The binder, an antibody Fv, covered a largely helical surface of an RRM domain-containing protein from Trichinella pseudospiralis, where hydrophobic side chains lay among polar and basic ones.

Target sequence: MERQGYDTVVLIDLRSSMNELELSAICSQFGRVMLCEIVDDLPKIGIVSMENSKEASALLQSKKMRSICEFCVPLSQEGGQNI

Starting design: VH: EVQLVESGGGLIQPGGSLRLSCVVSGFDFMSVNMSWIRQAPGKGLEWVSVISNNGETDYADSVKGRFTISRDSSQNTLYLQMNSLRAEDTAVYYCAREPADESAWGQGTLVTVSS VL: DIQMTQSPSPLSASVGDRVTITCQASQDIYISLNWYQQKPGKAPKLLIHDADDLQAGVPSRFSGSGSGTDFTFTISSLQPEDIATYYCQQDLNFRWTFGGGTKVEIK

A model of the two together, with the target as the first chain:
């Protein structure tokens, strides 16, 4: 099974004051946000899913994301098994 | 060509209702966050309401419970239903897309609430 | 809500002057700060988004800088057509807030 590319980004070490509404609003500037969660607080980790991979790639490479987190990495899944 | 055209403004008595329309062309307004902003005569800009690209809405405290933002993708139109209007709602109302590389505001429609 | 404090207001300057307008946010807004120009009788026009990114077609004499809570908008050499009111605006969240505006006049 071929990979479809990524639509989900993991944001590691988000600014400590960041909340989910702010993160969603920032990410919405790159397209439609399908999921936006902060899943940990030490370090603060965000998971954001965009509608498509072009939007996720734009978000990942943006100056805006680099201004709010230490690492910004794609979450990709290969065919069949995840996790 | 990106265009946003507001209509539906006018003179209304306090307690009345109006619906503003913003007809959009030149972009997919369902894919961006859309807002209503108003400006009272001689005053600054005041955000009124947003509808996000995933359909979530929010309102300024001054209009919450009285105003409703909505959109109709089949007509490419953003709406603002304004109920229980007050004199302080007198303003030019603008529709706008989110600030980005491609940003756009309409030319505005005047709402006057006066007895 | 995030309060935006803009200064000076108003501002008088001569053609050719360097004009500086500041905007302060009540909390960290990172780089989520935009600048608008509004000429009398016209809709606001976005000049700068994300603190320092100029919109296409905006003259290079306009610039923005800052991050966090303190932001600066600069006109390097004021021109007669720059007479307008300038607003800062935060979009860190969906509840946008604007500064009070700075009316720039030629003295």
């Amino acid at each position: 099974m071929e990979r479809q590319g990524y639509d989900t980004v993991v944001l590691i070490d988000l600014r400590s004051s960041m909340n989910e509404l702010e993160l969603s609003a920032i990410c919405s500037q790159f397209g439609r946000v399908m999921l936006c969660e902060i899943v940990d607080d030490l370090p603060k980790i965000g998971i954001v899913s965009m509608e498509n991979s072009k939007e996720a790639s734009a978000l990942l490479q943006s100056k805006k994301m680099r201004s709010i987190c230490e690492f910004c990495v794609p979450l990709s899944q290969e065919g069949g098994q995840n996790i | 060509e990106v265009q946003l055209v507001e209509s539906g403004g006018g003179l209304i008595q306090p307690g009345g209702s109006l619906r503003l329309s913003c007809v959009v062309s030149g972009f997919d307004f369902m894919s961006v966050n859309m807002s209503w902003i108003r400006q009272a005569p001689g005053k600054g800009l005041e955000w009124v309401s947003v509808i996000s690209n995933n359909g979530e809405t929010d309102y300024a405290d001054s209009v919450k419970g009285r105003f409703t933002i909505s959109r109709d993708s089949s007509q490419n139109t953003l709406y603002l239903q304004m109920n229980s209007l007050r004199a302080e709602d007198t303003a030019v109302y603008y529709c706008a897309r989110e600030p980005a590389d491609e940003s756009a505001w309409g030319q505005g429609t005047l709402v006057t609430v006066s007895s | 809500d995030i309060q935006m404090t803009q200064s000076p207001s108003p501002l008088s300057a001569s053609v050719g002057d360097r004009v500086t307008i500041t905007c302060q946010a009540s909390q960290d807004i990172y780089i989520s700060l935009n600048w608008y120009q509004q000429k009398p009788g016209k809709a606001p026009k976005l000049l700068i988004h994300d603190a320092d990114d100029l919109q296409a077609g905006v003259p290079s004499r306009f610039s923005g800088s800052g991050s966090g809570t303190d932001f600066t908008f600069t006109i390097s050499s004021l021109q007669p057509e720059d007479i307008a009111t300038y607003y800062c605006q935060q979009d860190l969240n969906f509840r946008w807030t604007f500064g009070g505006g700075t009316k720039v006049e030629i003295k």

The prefixes H: and L: denote the binder's heavy and light chains, each numbered sequentially, and unprefixed residues belong to the target. All structures and binding changes were computational predictions, and none was checked by experiment. Each design was made from, and compared with, the working design, meaning the best so far.

The first design combined H:N53Q and L:S32Y. H:N53 had hydrogen-bonded to the backbone of S28 and G31 and both bonded to and lay against R32, while L:S32 had grazed I26 and K64. The substitutions were predicted to reduce affinity greatly and were discarded. No reliable binding pose emerged. The longer glutamine may have disrupted the hydrogen bonds, or the tyrosine may have been too bulky, but the two effects were not separated.

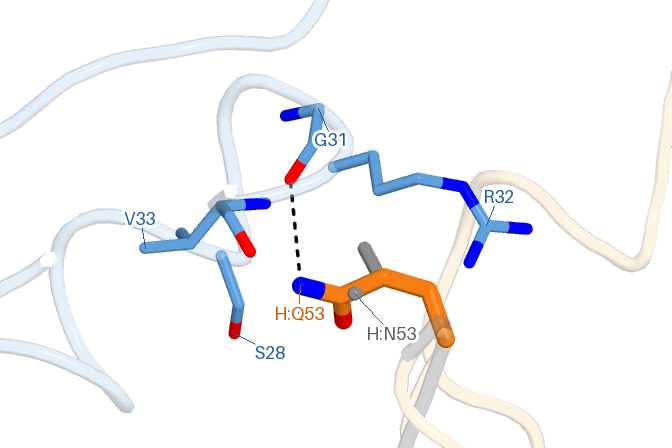
H:N53Q with S28, G31, R32 and V33; close-ups show the old side chain in gray, the new one in orange and target residues in blue. Only one of the repeated predictions is pictured each time, with dashes for its possible hydrogen bonds; the text counts only contacts that most of the models share.

The second design paired H:P99T with L:D91M. H:P99 had made no stable contact, and L:D91 had hydrogen-bonded to Q29. In essence, the pair pushed predicted binding upward, and both entered the working design. H:T99 brushed Q29, and L:M91 bonded to it through its own backbone. Neighbouring H:A100 now rested against Q29 and F30 and formed a backbone-to-backbone hydrogen bond with Q29. The gain plausibly came from a better-seated CDR-H3, although neither substitution could be credited alone.

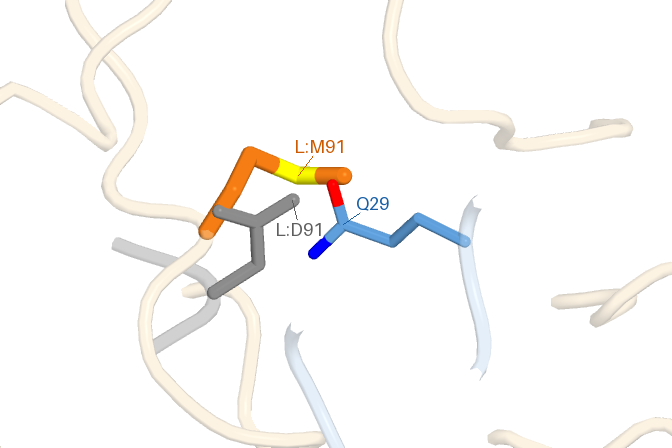
L:D91M beside target residue Q29.

L:S32M replaced the serine that had grazed I26 and K64. With it in place, the target was predicted to be engaged better than by the working design, and the substitution was retained. The methionine packed against both residues, and the H:A100 backbone gained a hydrogen bond to K64. A flexible, nonpolar side chain probably filled space between the isoleucine and the lysine's aliphatic stem that serine had left open.

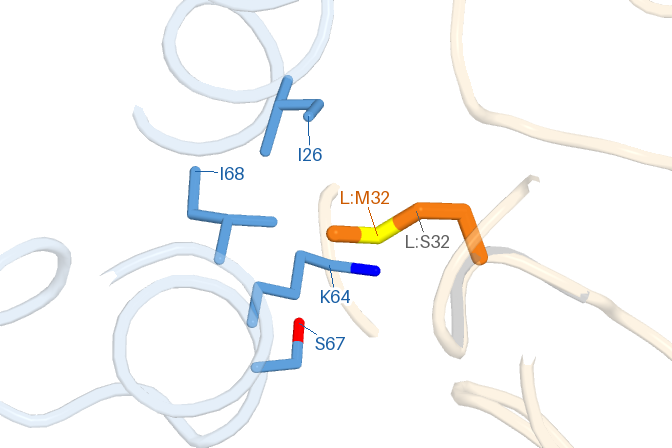
L:S32M among I26, K64, S67 and I68.

H:S31D altered a serine in faint contact with G31. In this variant, the modelled interaction was essentially unaffected, and the working design stood. The aspartate lay near the similarly charged E51, and the H:M30 backbone lost a hydrogen bond to R32, apparently at little cost.

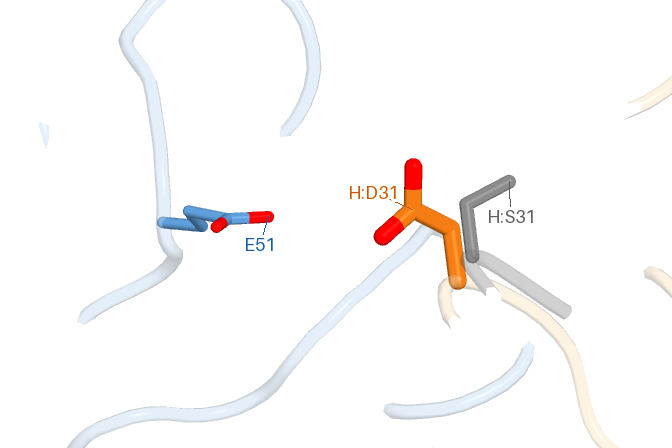
H:S31D beside target residue E51.

L:L92G removed a side chain that had lain against E22 and I26. The substitution was predicted to be neutral for affinity and was not kept. Glycine only skimmed those residues, suggesting that the leucine's packing brought little net benefit.

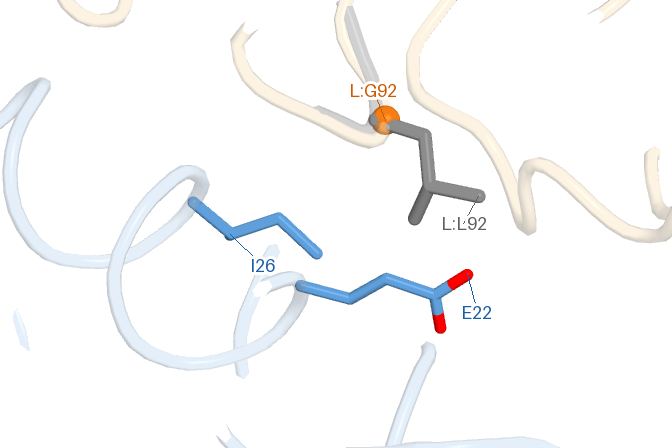
L:L92G with E22 and I26.

H:M30S changed a residue whose backbone had hydrogen-bonded to R32. It moved computed binding in neither direction and was set aside. Serine kept the bond, consistent with a contact that did not depend on the side chain.

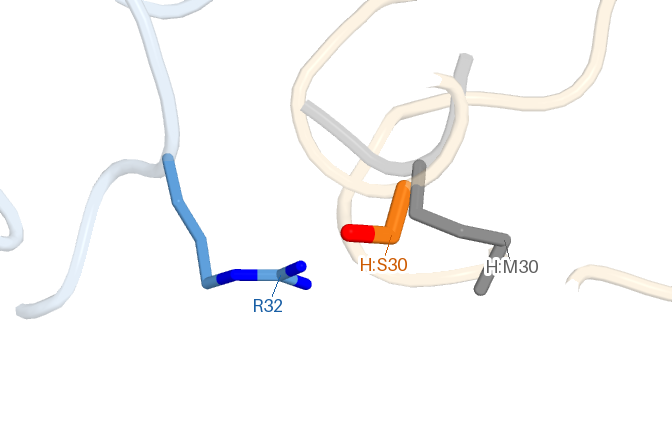
H:M30S beside target residue R32.

H:S31D was then combined with L:D53S. The original residues had, respectively, brushed G31 and formed a salt bridge with K63. With both substitutions in place, the target was predicted to be engaged about as well as by the working design, which was left unchanged. H:D31 again approached E51, L:S53 hydrogen-bonded to K63, and the L:D50 backbone lost its bond to that lysine. The salt bridge appeared replaceable.

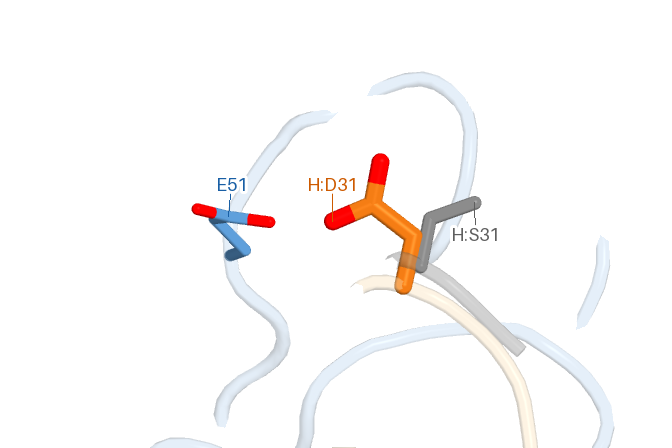
H:S31D, from the paired design, with E51.

The next design carried H:S31G and L:D50N. H:S31 had lightly touched G31, whereas L:D50 had lain against K64, formed a salt bridge with it and bonded through its backbone to K63. The computed interaction was largely unaffected, and neither substitution was adopted. H:G31 grazed G31 and R32, while L:N50 stayed against K64 and hydrogen-bonded to it. A neutral amide therefore seemed an adequate partner for this lysine.

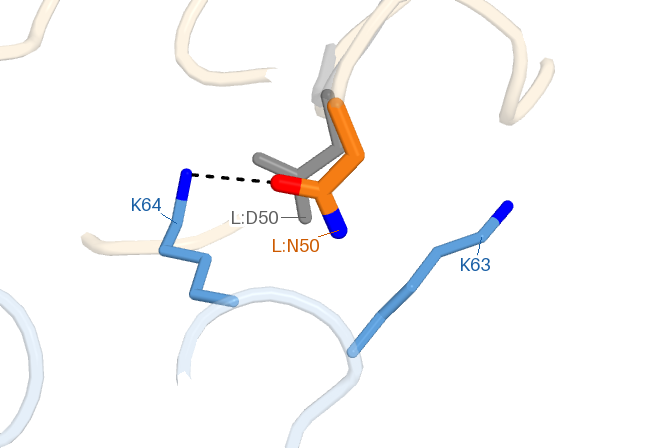
L:D50N with K63 and K64.

L:D53Y put an aromatic ring in place of the aspartate paired with K63. The substitution was neutral with respect to predicted affinity and was not retained. Tyrosine found no lasting contact, and the bond from the L:D50 backbone to K63 disappeared. Exposed salt bridges often contribute little, and L:D52, which also paired with K63, may have sufficed.

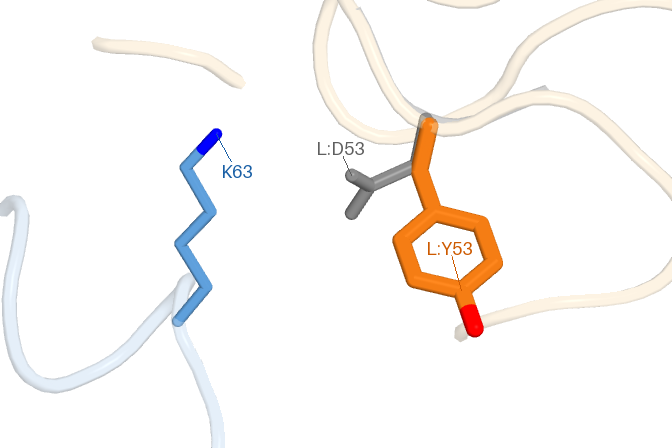
L:D53Y beside target residue K63.

H:A100E enlarged the alanine that had packed against Q29 and F30 and made backbone hydrogen bonds to Q29 and K64. In effect, it left predicted binding where it was, and alanine was kept. Glutamate preserved these contacts and also leaned on K64, without forming a salt bridge. Backbone placement probably mattered more here than side-chain length or charge.

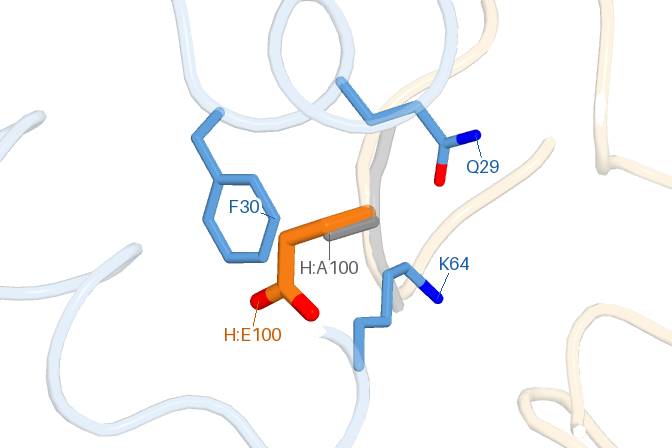
H:A100E with Q29, F30 and K64.

H:N33G was introduced with L:I31V. H:N33 had hydrogen-bonded to S28, and L:I31 had rested against K63 and S67. With the pair in place, modelled engagement was worse than for the working design, and both were rejected. Valine preserved the isoleucine's contacts and L:M91 gained packing against Q29, but glycine made no stable contact and H:N53 lost its bond to the S28 backbone. Weakened hydrogen bonding around S28 was the likelier cause, although neither substitution was tested alone.

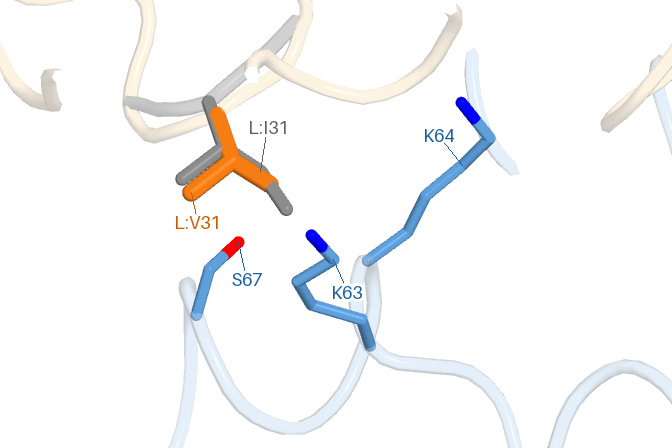
L:I31V with K63, K64 and S67.

Another design joined L:Y30D and L:L92I. L:Y30 had lain against R15, M18 and I68 and hydrogen-bonded to S17, while L:L92 had contacted E22 and I26. In this variant, interaction was predicted to be disfavoured, and the working design stood. Isoleucine kept the leucine's partners. Aspartate packed against R15, S67 and I68, with a salt bridge to R15 and a hydrogen bond to S67, but no longer engaged S17 or M18. The new polar contacts may not have compensated for the missing ring, though a cost from L:L92I could not be excluded.

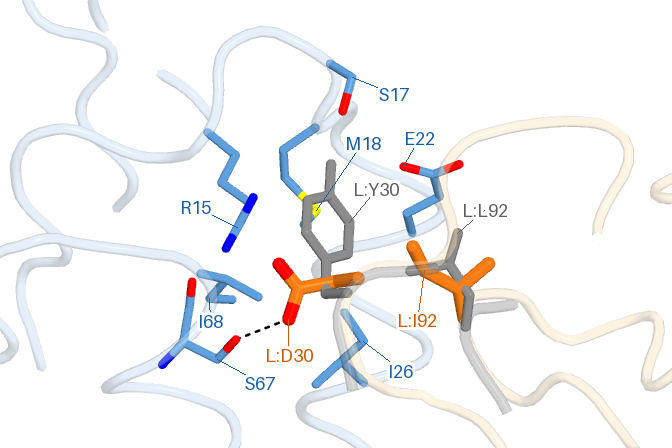
L:Y30D and L:L92I with R15, S17, M18, E22, I26, S67 and I68.

L:D53S was next made alone, replacing the aspartate that had bridged to K63. The substitution was computed to be neutral for affinity and was not carried forward. This time serine scarcely reached K63, and the L:D50 backbone bond was again lost, supporting the inference that the position was permissive.

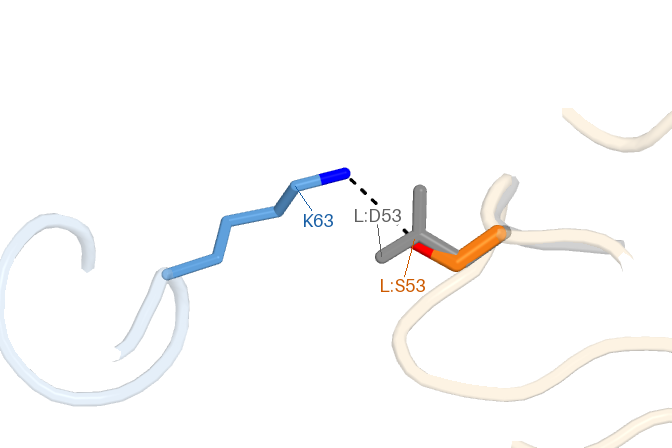
L:D53S beside target residue K63.

H:N54H was paired with L:Y30E. H:N54 had grazed R32 and V33, and L:Y30 had engaged R15, S17, M18 and I68. Together the substitutions pushed predicted binding downward and were discarded. Histidine hydrogen-bonded to S24, while glutamate lay against R15 and S67 and formed a salt bridge with R15. The L:D28 backbone gained a bond to R15, L:F94 exchanged packing against S28 for S24, and L:L92 lost its packing against I26. Loss of the tyrosine was again a plausible cause, but again it was not isolated.

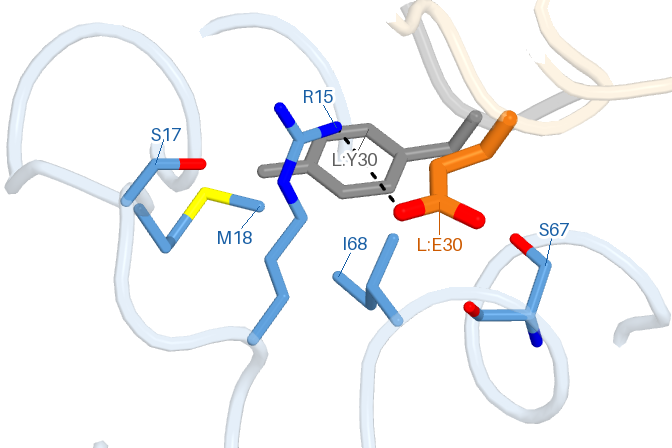
L:Y30E with R15, S17, M18, S67 and I68.

L:N93T changed a residue in marginal contact with A25. With it in place, the target was expected to be engaged about as well as by the working design, so asparagine stayed. Threonine only brushed E22 and A25, probably too lightly to matter.

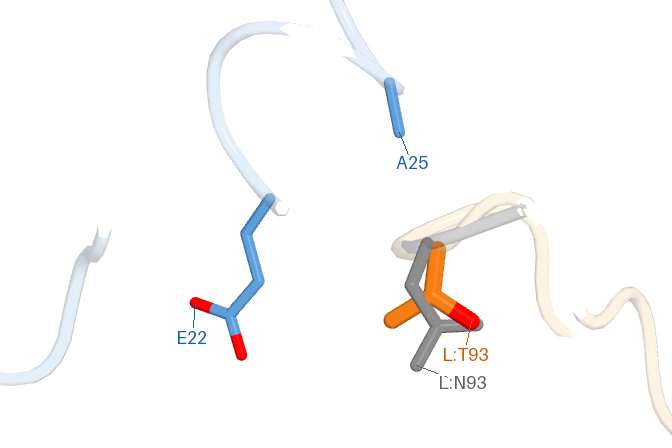
L:N93T with E22 and A25.

H:N54G removed the side chain of the asparagine that had skimmed R32 and V33. In this variant, the predicted interaction was essentially unaffected, and the substitution was not adopted. Glycine made no persistent contact, suggesting that the asparagine had contributed little.

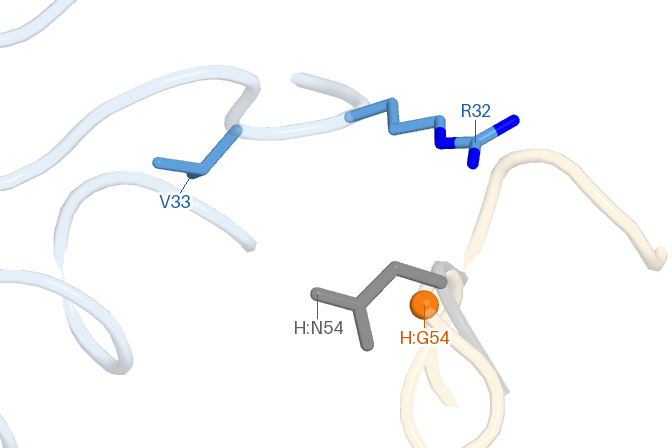
H:N54G with R32 and V33.

The best design overall carried H:P99T, L:D91M and L:S32M. It was predicted to bind far better than the starting design, and its interface was modelled with confidence.

Final design: VH: EVQLVESGGGLIQPGGSLRLSCVVSGFDFMSVNMSWIRQAPGKGLEWVSVISNNGETDYADSVKGRFTISRDSSQNTLYLQMNSLRAEDTAVYYCARETADESAWGQGTLVTVSS VL: DIQMTQSPSPLSASVGDRVTITCQASQDIYIMLNWYQQKPGKAPKLLIHDADDLQAGVPSRFSGSGSGTDFTFTISSLQPEDIATYYCQQMLNFRWTFGGGTKVEIK

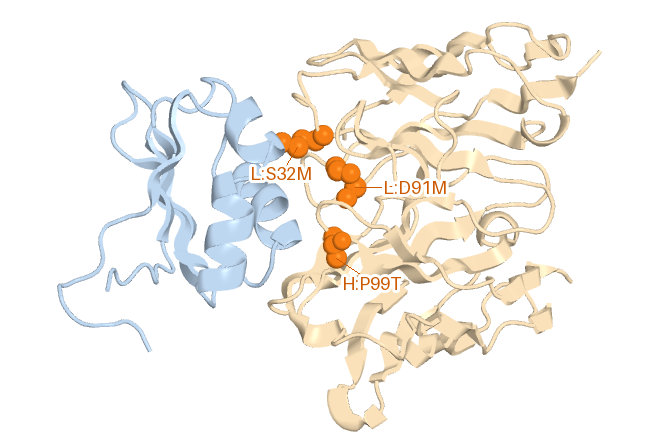
The whole final complex, with the target in pale blue, the binder in pale orange and side chains that differ from the start as orange spheres.

Taken together, the predictions favoured a binder that combined nonpolar packing with backbone hydrogen bonds. The clearest single preference was for a flexible, nonpolar side chain, L:M32, against I26 and K64. H:T99 and L:M91 were favoured as a pair, with H:A100 seated against Q29 and F30. Evidence from double substitutions alone supported keeping the aromatic L:Y30 against R15, M18 and I68, and the short amides H:N33 and H:N53 at the stretch from S28 to R32.

Acidic residues faced K63 and K64, but the charge at either L:D50 or L:D53 appeared dispensable, and H:M30, H:S31, H:N54, H:A100, L:L92 and L:N93 each tolerated a substitution without predicted gain. The predictions argued against designs that traded L:Y30 for an acid, even one that gained a salt bridge, or that removed the hydrogen bonds to S28, and most strongly against combining H:N53Q with L:S32Y.